Antibody replacements against the NAD/NADP transhydrogenase alpha subunit

The surface this antibody Fv covers on the NAD/NADP transhydrogenase alpha subunit is made of helical segments, loops and a little strand. Every structure and every effect on binding here is a computed estimate, plausible perhaps, but never measured.

Target: MPAMNFIVCWPDGSKDICYSPSTAISNHLQTGHDYRVEEFVLLATRALDEASERVKAKFGYYCSSAMDQFAAITLKARQFSAEQTVIVESIHAAEA

Starting antibody: VH: QITLKESGPTLVKPTQTLTLTCTVSGFSLTHFLVHWIRQPPGKALEWLGVILDERNKRYNAAFMSRLTITKDNSKNQVVLTMNNMDPVDTATYYCARDMAYSAKFLYWGQGTLVTVSS VL: DIQMTQSPSSLSASVGDRVTITCKASQDIDDDLAWYQQKPGKAPKLLIYDADTRATGVPDRFSGSGYGTDFTFTISSLQPEDIATYFCQQDYRIPFTFGQGTKLEIK

Folding the sequences together gives this model.
């Protein structure tokens, strides 16, 4: 179960390369799909929490990189209204 | 290009402390985990442990009393220290990088044979 | 600790044969199972992870399957360069553990 990158295009056209420590992100988000900002944040939060729980089950360690990614997404999303559109451009294995 | 290389002594005497250094290139130790794994001659691989960060180290319970793993992110080094070596600890010692928090070992060092004898 | 038991311990086959190796976990490990190839004097090479996913650059004659406790590794058409020891590894939880290996020889 490799770590994943997912590329997010925000309503202002800016792009972020986001990180998930497991493949859980693919279970919650789809490439090419238009999400409302509030829906994206909810789904990304669930995916990163699942990824953190998988790392904890495996290593007994709460993954700080997933928490950092969650914080970054939350902070960025505050710049936009809940109804604006976020697109997940791609999801792929990190350095695979 | 991702590389890992083990360095250190190849012969130690019983009761001595082994110190091995894994020098890495092509990736960040803040994003990827480097594990220590050994293989006694003709036997299965044994996972020794991993350092996640300075406050979070995970060791195989069979070795936990003798084992310390540290890292220096700026030097690209992960260091294994194993106390009170015994002839049964004779093995090839590898460092290996996983696919981030996965223990799927895609990248390995060449390994270094450590012999423990009088 | 999760024990990984391989079968058979050694195997002799001809070029072109289908080769099957099995691995059994002492408890449910979902699909957290990898297969490695190791040639004498060399570090292991990851072939399959997550039970059925080929690592980048691994020929498609190598495949894996399974979930839970019973896993299978297959070489669909054995090649001369496939002489090696093959072993499984669970990455379900620490301590991560390896099978004892299957030594594969060509007749």
């Amino acid at each position: 179960m490799p770590a994943m990158n997912f590329i997010v295009c925000w309503p202002d056209g800016s792009k972020d390369i986001c990180y998930s420590p497991s493949t859980a992100i693919s279970n919650h988000l789809q490439t090419g799909h238009d999400y409302r900002v509030e829906e994206f944040v909810l789904l990304a939060t669930r995916a990163l929490d699942e990824a953190s729980e998988r790392v904890k089950a495996k290593f007994g360690y709460y993954c700080s990189s997933a928490m950092d990614q969650f914080a970054a997404i939350t902070l960025k999303a505050r710049q936009f209204s809940a109804e604006q559109t976020v697109i997940v451009e791609s999801i792929h294995a990190a350095e695979a | 290009q991702i590389t890992l290389k083990e360095s250190g002594p190849t012969l130690v005497k019983p009761t001595q402390t082994l110190t091995l250094t894994c020098t890495v290139s092509g990736f960040s130790l803040t994003h990827f985990l480097v594990h220590w794994i050994r293989q006694p001659p003709g036997k299965a691989l044994e996972w020794l442990g991993v350092i996640l960060d300075e406050r979070n180290k995970r060791y195989n319970a069979a070795f936990m009393s003798r084992l310390t793993i540290t890292k220096d992110n700026s030097k690209n080094q992960v260091v294994l220290t194993m106390n009170n070596m015994d002839p049964v600890d004779t093995a090839t010692y590898y460092c290996a990088r996983d696919m981030a928090y996965s223990a799927k070992f895609l990248y390995w060092g060449q390994g270094t044979l450590v012999t423990v004898s009088s | 600790d999760i024990q990984m038991t391989q079968s058979p311990s050694s195997l002799s086959a001809s070029v072109g044969d289908r080769v099957t190796i099995t691995c059994k976990a002492s408890q449910d490990i979902d699909d957290d199972l990898a297969w490695y190839q190791q040639k004498p004097g060399k570090a292991p090479k990851l072939l399959i992870y997550d039970a059925d996913t080929r690592a980048t650059g691994v020929p498609d004659r190598f495949s894996g399957s399974g979930y839970g406790t019973d896993f299978t590794f297959t070489i669909s058409s054995l090649q001369p360069e496939d002489i090696a020891t093959y072993f499984c590894q669970q990455d379900y939880r620490i301590p991560f553990t390896f099978g004892q290996g299957t030594k594969l020889e060509i007749k």

Numbering runs sequentially along each chain, without an antibody numbering scheme. Antibody residues are marked heavy or light, and all others belong to the target. Each mutant is built on and compared with the best design so far, called the template.

Up, down or flat: how do heavy p.Asn56Arg and light p.Arg93Glu affect binding?

Prediction: Up, and this mutant becomes the template. The starting antibody cannot be placed reliably, but heavy Arg56 now rests against target Tyr61 and hydrogen-bonds to the Tyr62 backbone. Light Glu93 makes no lasting contact. Arginine's reach may explain the gain, though neither replacement is tested alone.

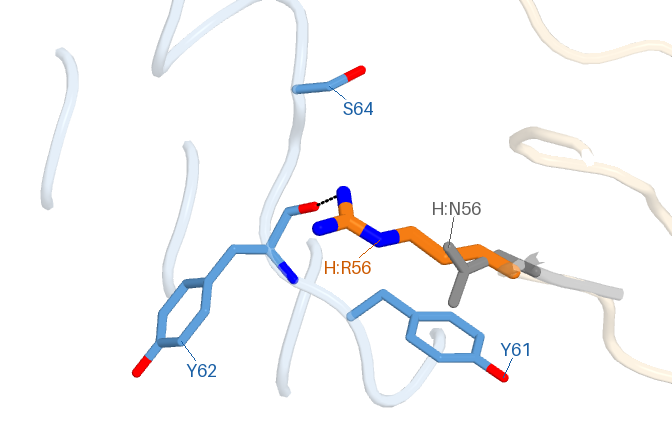
Heavy p.Asn56Arg, old side chain in gray and new in orange, with target Tyr61, Tyr62 and Ser64 in blue. Only one of the repeated predictions is pictured each time, with dashes for its possible hydrogen bonds; a bond that most other predictions lack is treated as absent in the text.

Does the mutant with heavy p.Lys57Pro and p.Ser102Asp gain or lose affinity?

Prediction: It gains affinity and is carried forward. Heavy position 57 only grazes target Tyr61, before and after. Heavy Ser102 brushes target Lys58 and Phe59, whereas the aspartate makes a backbone hydrogen bond to Lys58. Heavy Ala100 and Tyr101 add backbone bonds to target Arg54. An acid plausibly suits this basic helix.

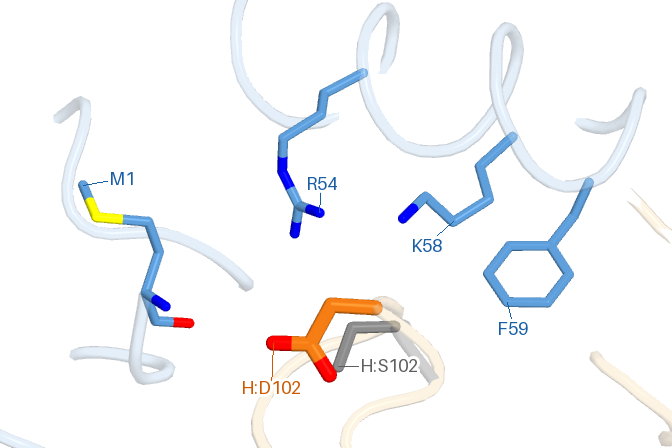
Heavy p.Ser102Asp with target Arg54, Lys58 and Phe59.

Do heavy p.Met99Leu and p.Ala100Gly, with light p.Tyr92Asp, strengthen or weaken the complex?

Prediction: They strengthen it greatly, and all are kept. Where methionine only skims the target's amino terminus, heavy Leu99 packs against Pro2 and pairs backbones with Ala3. Heavy Gly100 gives up alanine's packing and its bond to target Arg54, while light Asp92 just reaches Lys58. Glycine may let the loop settle better, outweighing the lost contacts.

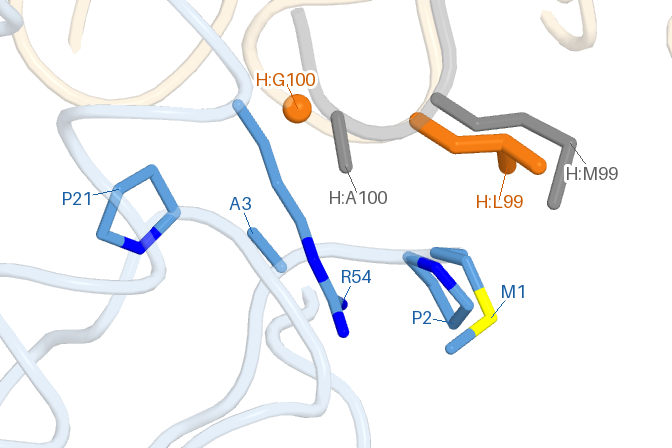
Heavy p.Ala100Gly and p.Met99Leu with target Met1, Pro2, Ala3 and Arg54.

Do heavy p.His31Gln and light p.Phe96Asn improve binding?

Prediction: No, this is a large regression, and the template stays. In the template, heavy His31 lies against target Tyr19, and light Phe96 against Lys58 and Phe59. The mutant has no dependable placement, perhaps because amides cannot supply the packing surface of rings.

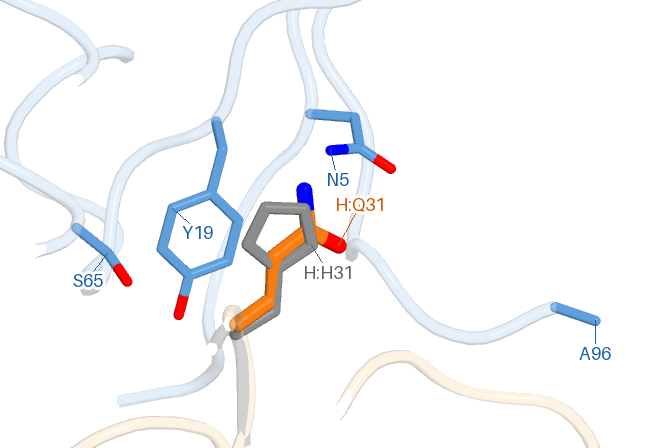
Heavy p.His31Gln with target Tyr19, Ser65 and Ala96.

Is binding impaired by light p.Asp50His and p.Asp91Gln?

Prediction: Yes, severely, and neither is kept. Light Asp50 hydrogen-bonds to the target Met1 backbone, and light Asp91 forms a salt bridge with Lys58. Without these acids the complex is uncertain, suggesting that negative charge matters here.

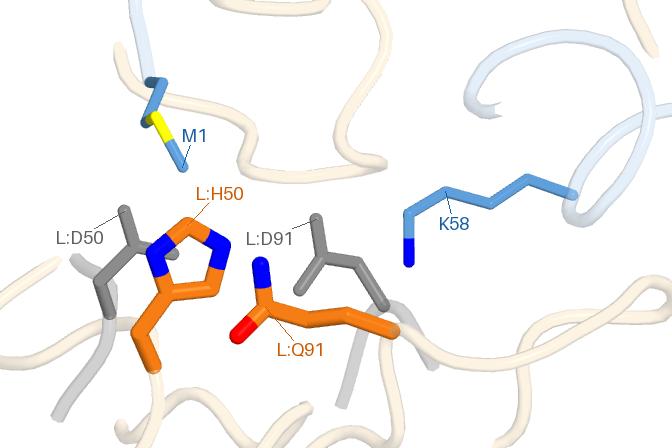
Light p.Asp91Gln and p.Asp50His with target Met1 and Lys58.

Does binding go up, go down or stay flat with heavy p.Asp53Ser and light p.Asp52Ser and p.Ile94Val?

Prediction: Down, so the template stands. Shortening light Ile94 costs its packing against target Phe59. Heavy position 53 loses a faint touch on target Ser64, and light position 52 has no stable contact either way. A new salt bridge from heavy Asp102 to target Lys58 apparently fails to compensate.

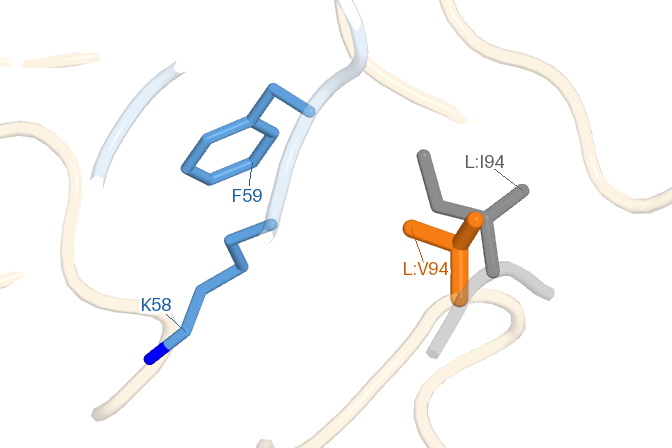
Light p.Ile94Val with target Lys58 and Phe59.

Up, down or flat: what do heavy p.Arg56Phe and p.Arg58Trp do to binding?

Prediction: Sharply down, and both are dropped. The arginines lie against target Tyr61, and heavy Arg58 also covers Phe59 and bonds to its backbone. The mutant finds no convincing fit, so this aromatic ridge may prefer flexible hydrogen-bond donors to bulky rings at these positions.

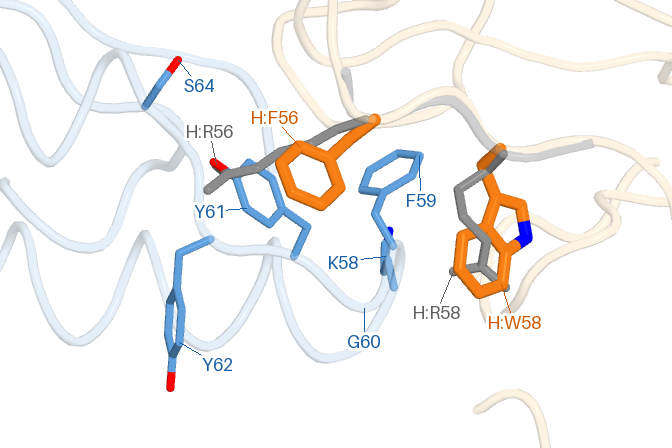
Heavy p.Arg58Trp and p.Arg56Phe with target Phe59, Tyr61 and Tyr62.

Is affinity gained or lost with heavy p.Ser28Tyr, p.Phe32Tyr and p.Tyr101Lys?

Prediction: Much is lost, and the template remains. Heavy Ser28 and Phe32 hold the target's carboxyl-terminal tail, while heavy Tyr101 nestles among target Tyr19, Pro21, Val55 and Cys63. The mutant cannot be positioned reliably. Lysine in that largely nonpolar site is one suspect, and crowding at the tail is another.

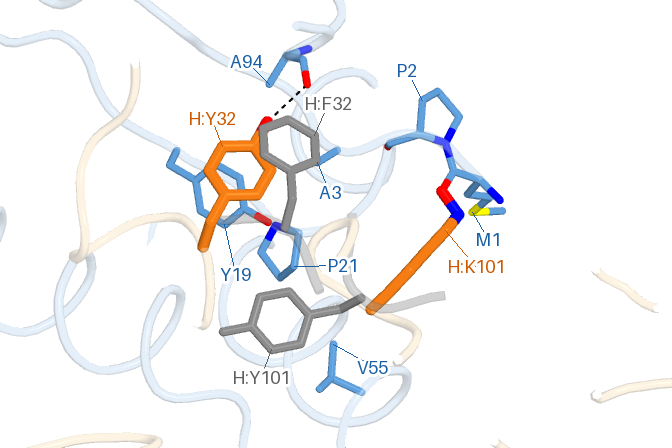
Heavy p.Tyr101Lys and p.Phe32Tyr with target Tyr19, Pro21, Val55 and Ala94.

Do heavy p.Ala103Gly and p.Leu106Glu, with light p.Asp32Glu and p.Ile94Val, strengthen or weaken the complex?

Prediction: They strengthen it, giving a new template. Light Asp32 scarcely reaches target Lys58, but the longer glutamate forms salt bridges with both Arg54 and Lys58. Heavy Asp102 also gains a bridge to Arg54. Heavy Gly103 grazes target Phe59, heavy Glu106 has no stable contact, and light Val94 again loosens the packing on Phe59. Better charge pairing is a likely cause, though no replacement is isolated.

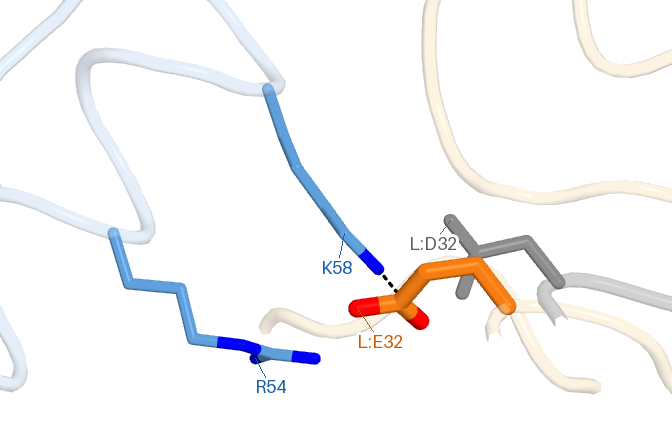
Light p.Asp32Glu with target Arg54 and Lys58.

Is the mutant with heavy p.Phe27Trp, p.Tyr101His and p.Asp102Tyr an improvement?

Prediction: No, it is a major regression and is discarded. In the template, heavy Phe27 meets target Ala96, heavy Tyr101 fills the nonpolar site, and heavy Asp102 bridges target Arg54 and Lys58. No clear binding mode survives, possibly because packing and charge pairing are disturbed together.

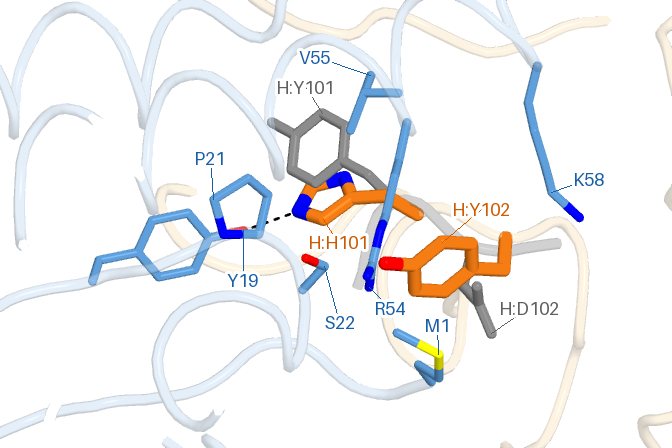
Heavy p.Asp102Tyr and p.Tyr101His with target Pro21, Arg54, Val55 and Lys58.

Do heavy p.Arg58Leu and light p.Asp91Leu impair binding?

Prediction: Yes, badly, so the template is unchanged. Heavy Leu58 still packs against target Phe59 but loses the bond to its backbone. Light Leu91 keeps a backbone bond to target Lys58 but loses the salt bridge. Nonpolar bulk seems a poor substitute for these polar contacts.

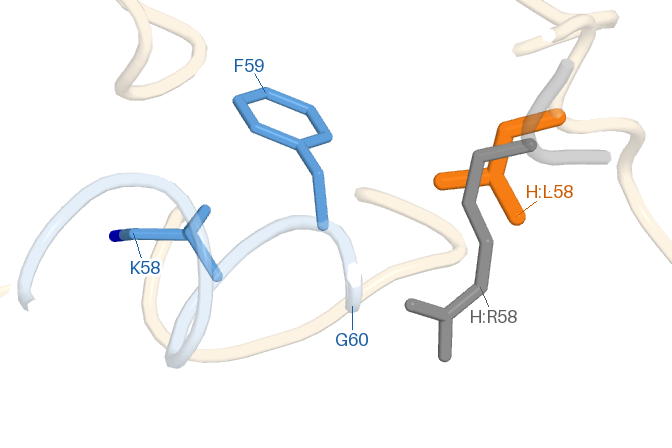
Heavy p.Arg58Leu with target Lys58, Phe59 and Gly60.

Is binding enhanced by heavy p.Arg56Asn and p.Asp102Thr?

Prediction: No, it is greatly diminished, and neither is retained. Heavy Asn56 stays against target Tyr61 but lacks arginine's bonds to Tyr62 and Ser64. Heavy Thr102 keeps the backbone bond to target Lys58 while losing the salt bridges and the hold on Met1. Reach and charge may both matter.

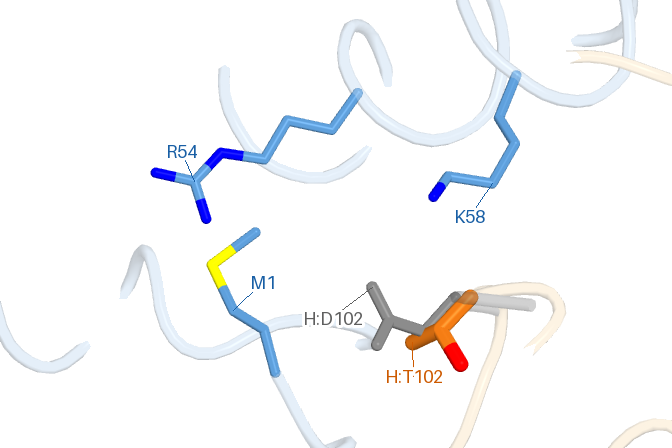
Heavy p.Asp102Thr with target Met1, Arg54 and Lys58.

Up, down or flat: where does binding go with heavy p.Pro57Lys and p.Leu99Met?

Prediction: Far down, and the template holds. Both positions keep their backbone bonds, and heavy Met99 even adds packing against target Met1. Elsewhere, heavy Asp53 and light Asp50 lose hydrogen bonds. The contacts do not readily explain so large a drop; proline's rigidity may contribute.

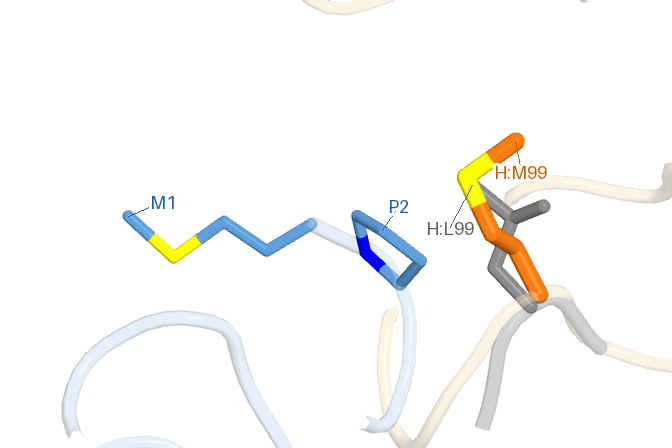
Heavy p.Leu99Met with target Met1 and Pro2.

Does the mutant with heavy p.Tyr101Met and p.Asp102Tyr and light p.Phe96Arg gain or lose affinity?

Prediction: It loses a great deal and is set aside. The ring against target Pro21, Val55 and Cys63 is gone, as are an acid beside Arg54 and Lys58 and a ring against Phe59. No trustworthy arrangement emerges, and the basic helix may also repel the new arginine.

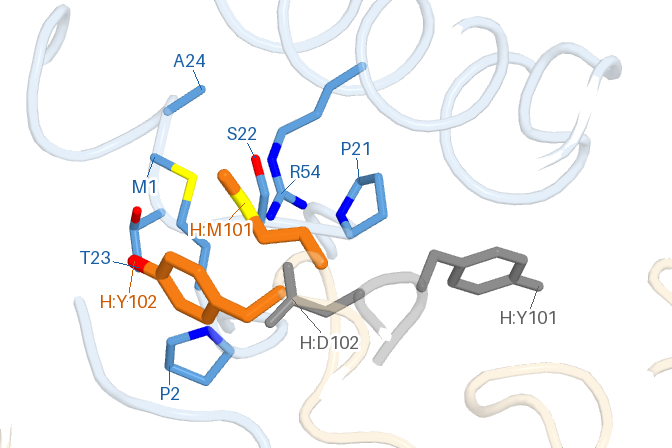
Heavy p.Tyr101Met and p.Asp102Tyr laid onto the template's pose, with target Met1, Pro21 and Arg54.

Do heavy p.Leu99Ile and light p.Glu32Tyr strengthen or weaken the complex?

Prediction: Neither, appreciably, so the template is retained. Heavy Ile99 preserves the contacts with target Pro2 and Ala3 and adds Met1. Light Tyr32 loses the bridges to target Arg54 and Lys58. Either those bridges are dispensable or the added packing offsets their loss.

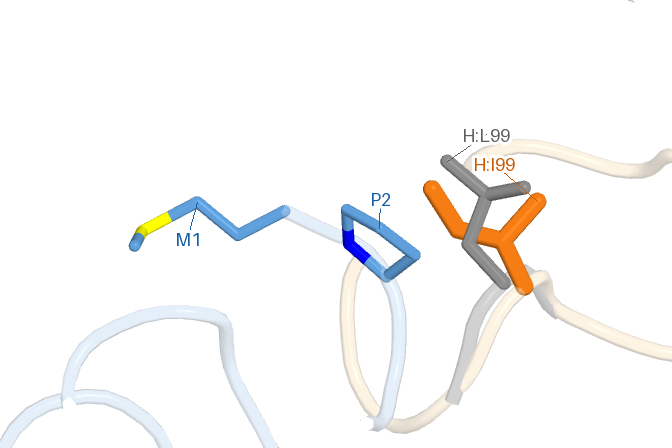
Heavy p.Leu99Ile with target Met1 and Pro2.

Do heavy p.Phe32Leu, p.Gly100Lys and p.Tyr101Arg, with light p.Phe96Tyr, improve binding?

Prediction: No, they bring a steep regression, and none is kept. They alter the rings that meet the target's tail, its nonpolar site and Phe59, and replace a glycine that grazes Ala3. The placement becomes unreliable, perhaps partly from adding positive charge near an already basic surface.

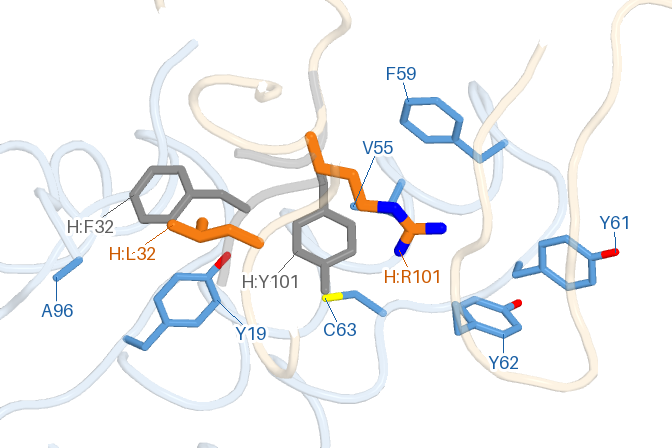
Heavy p.Tyr101Arg and p.Phe32Leu laid onto the template's pose, with target Tyr19, Val55, Cys63 and Ala96.

Is binding impaired by heavy p.His35Leu and p.Asp53Ala?

Prediction: Yes, strongly, and the template stays. Heavy Leu35 loses histidine's contact with target Phe59. Heavy Ala53 loses the bond to target Ser64 and only brushes Ser65. Since heavy Glu54 takes over at Ser64, the lost Phe59 packing may be the greater cost.

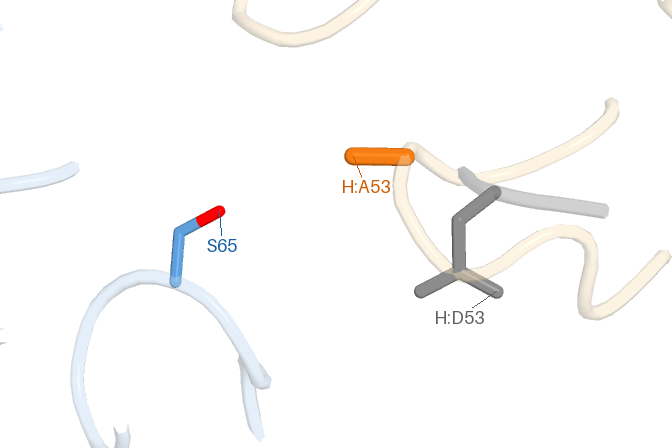
Heavy p.Asp53Ala with target Ser65, the template laid onto the mutant's pose.

Do heavy p.Thr30Glu, p.Leu33Met, p.Arg56Ser and p.Arg58Gly enhance binding?

Prediction: No, it is much diminished, and the mutant is dropped. Heavy Met33 still meets target Phe59, but heavy Glu30 releases Ser65, heavy Ser56 loses the Tyr62 backbone, and heavy Gly58 leaves Phe59. The hold on the target's tail also loosens. New hydrogen bonds around target Tyr61, Ser64 and Ser65 apparently cannot make up the difference.

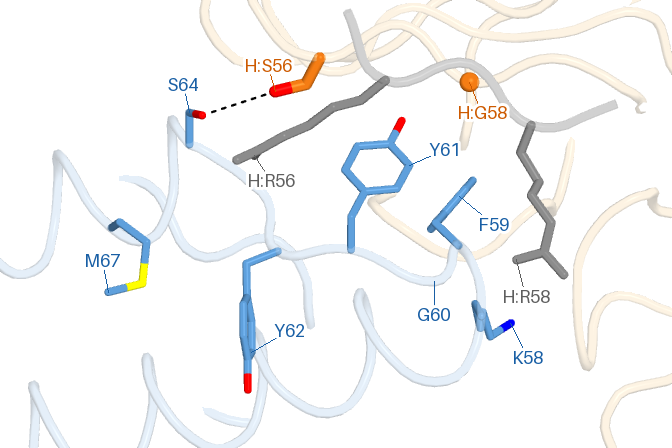
Heavy p.Arg56Ser and p.Arg58Gly with target Phe59, Tyr61, Tyr62 and Ser64.

The best design is the standing template, predicted to bind far better than the start and with a confidently modelled interface. It carries heavy p.Asn56Arg, p.Lys57Pro, p.Met99Leu, p.Ala100Gly, p.Ser102Asp, p.Ala103Gly and p.Leu106Glu, with light p.Asp32Glu, p.Tyr92Asp, p.Arg93Glu and p.Ile94Val.

Final antibody: VH: QITLKESGPTLVKPTQTLTLTCTVSGFSLTHFLVHWIRQPPGKALEWLGVILDERRPRYNAAFMSRLTITKDNSKNQVVLTMNNMDPVDTATYYCARDLGYDGKFEYWGQGTLVTVSS VL: DIQMTQSPSSLSASVGDRVTITCKASQDIDDELAWYQQKPGKAPKLLIYDADTRATGVPDRFSGSGYGTDFTFTISSLQPEDIATYFCQQDDEVPFTFGQGTKLEIK

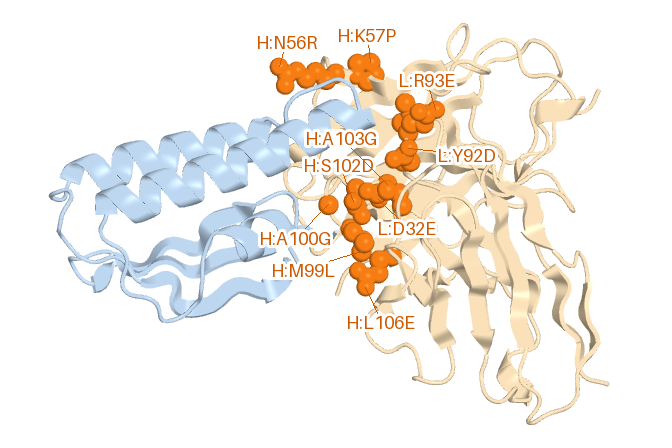
The whole final complex, target in pale blue and antibody in pale orange, with side chains that differ from the start as orange spheres.

Because replacements always come in groups, the preferences of single positions are inferences. The predictions favor acids facing target Arg54 and Lys58, especially heavy Asp102 and light Asp91, with light Glu32 more negotiable. At the target's amino terminus they favor light Asp50, and leucine or isoleucine at heavy position 99 followed by glycine.

Along target Phe59 to Ser64, they favor long hydrogen-bond donors, heavy Arg56 and Arg58, flanking heavy Pro57, with heavy His35 and light Phe96 enclosing Phe59. Rings are also preferred at heavy Tyr101 for the nonpolar site, heavy His31 for target Tyr19, and heavy Phe32 for the tail. The predictions argue against removing the central acids, trading the arginines for short or nonpolar side chains, and putting positive charge where the rings pack.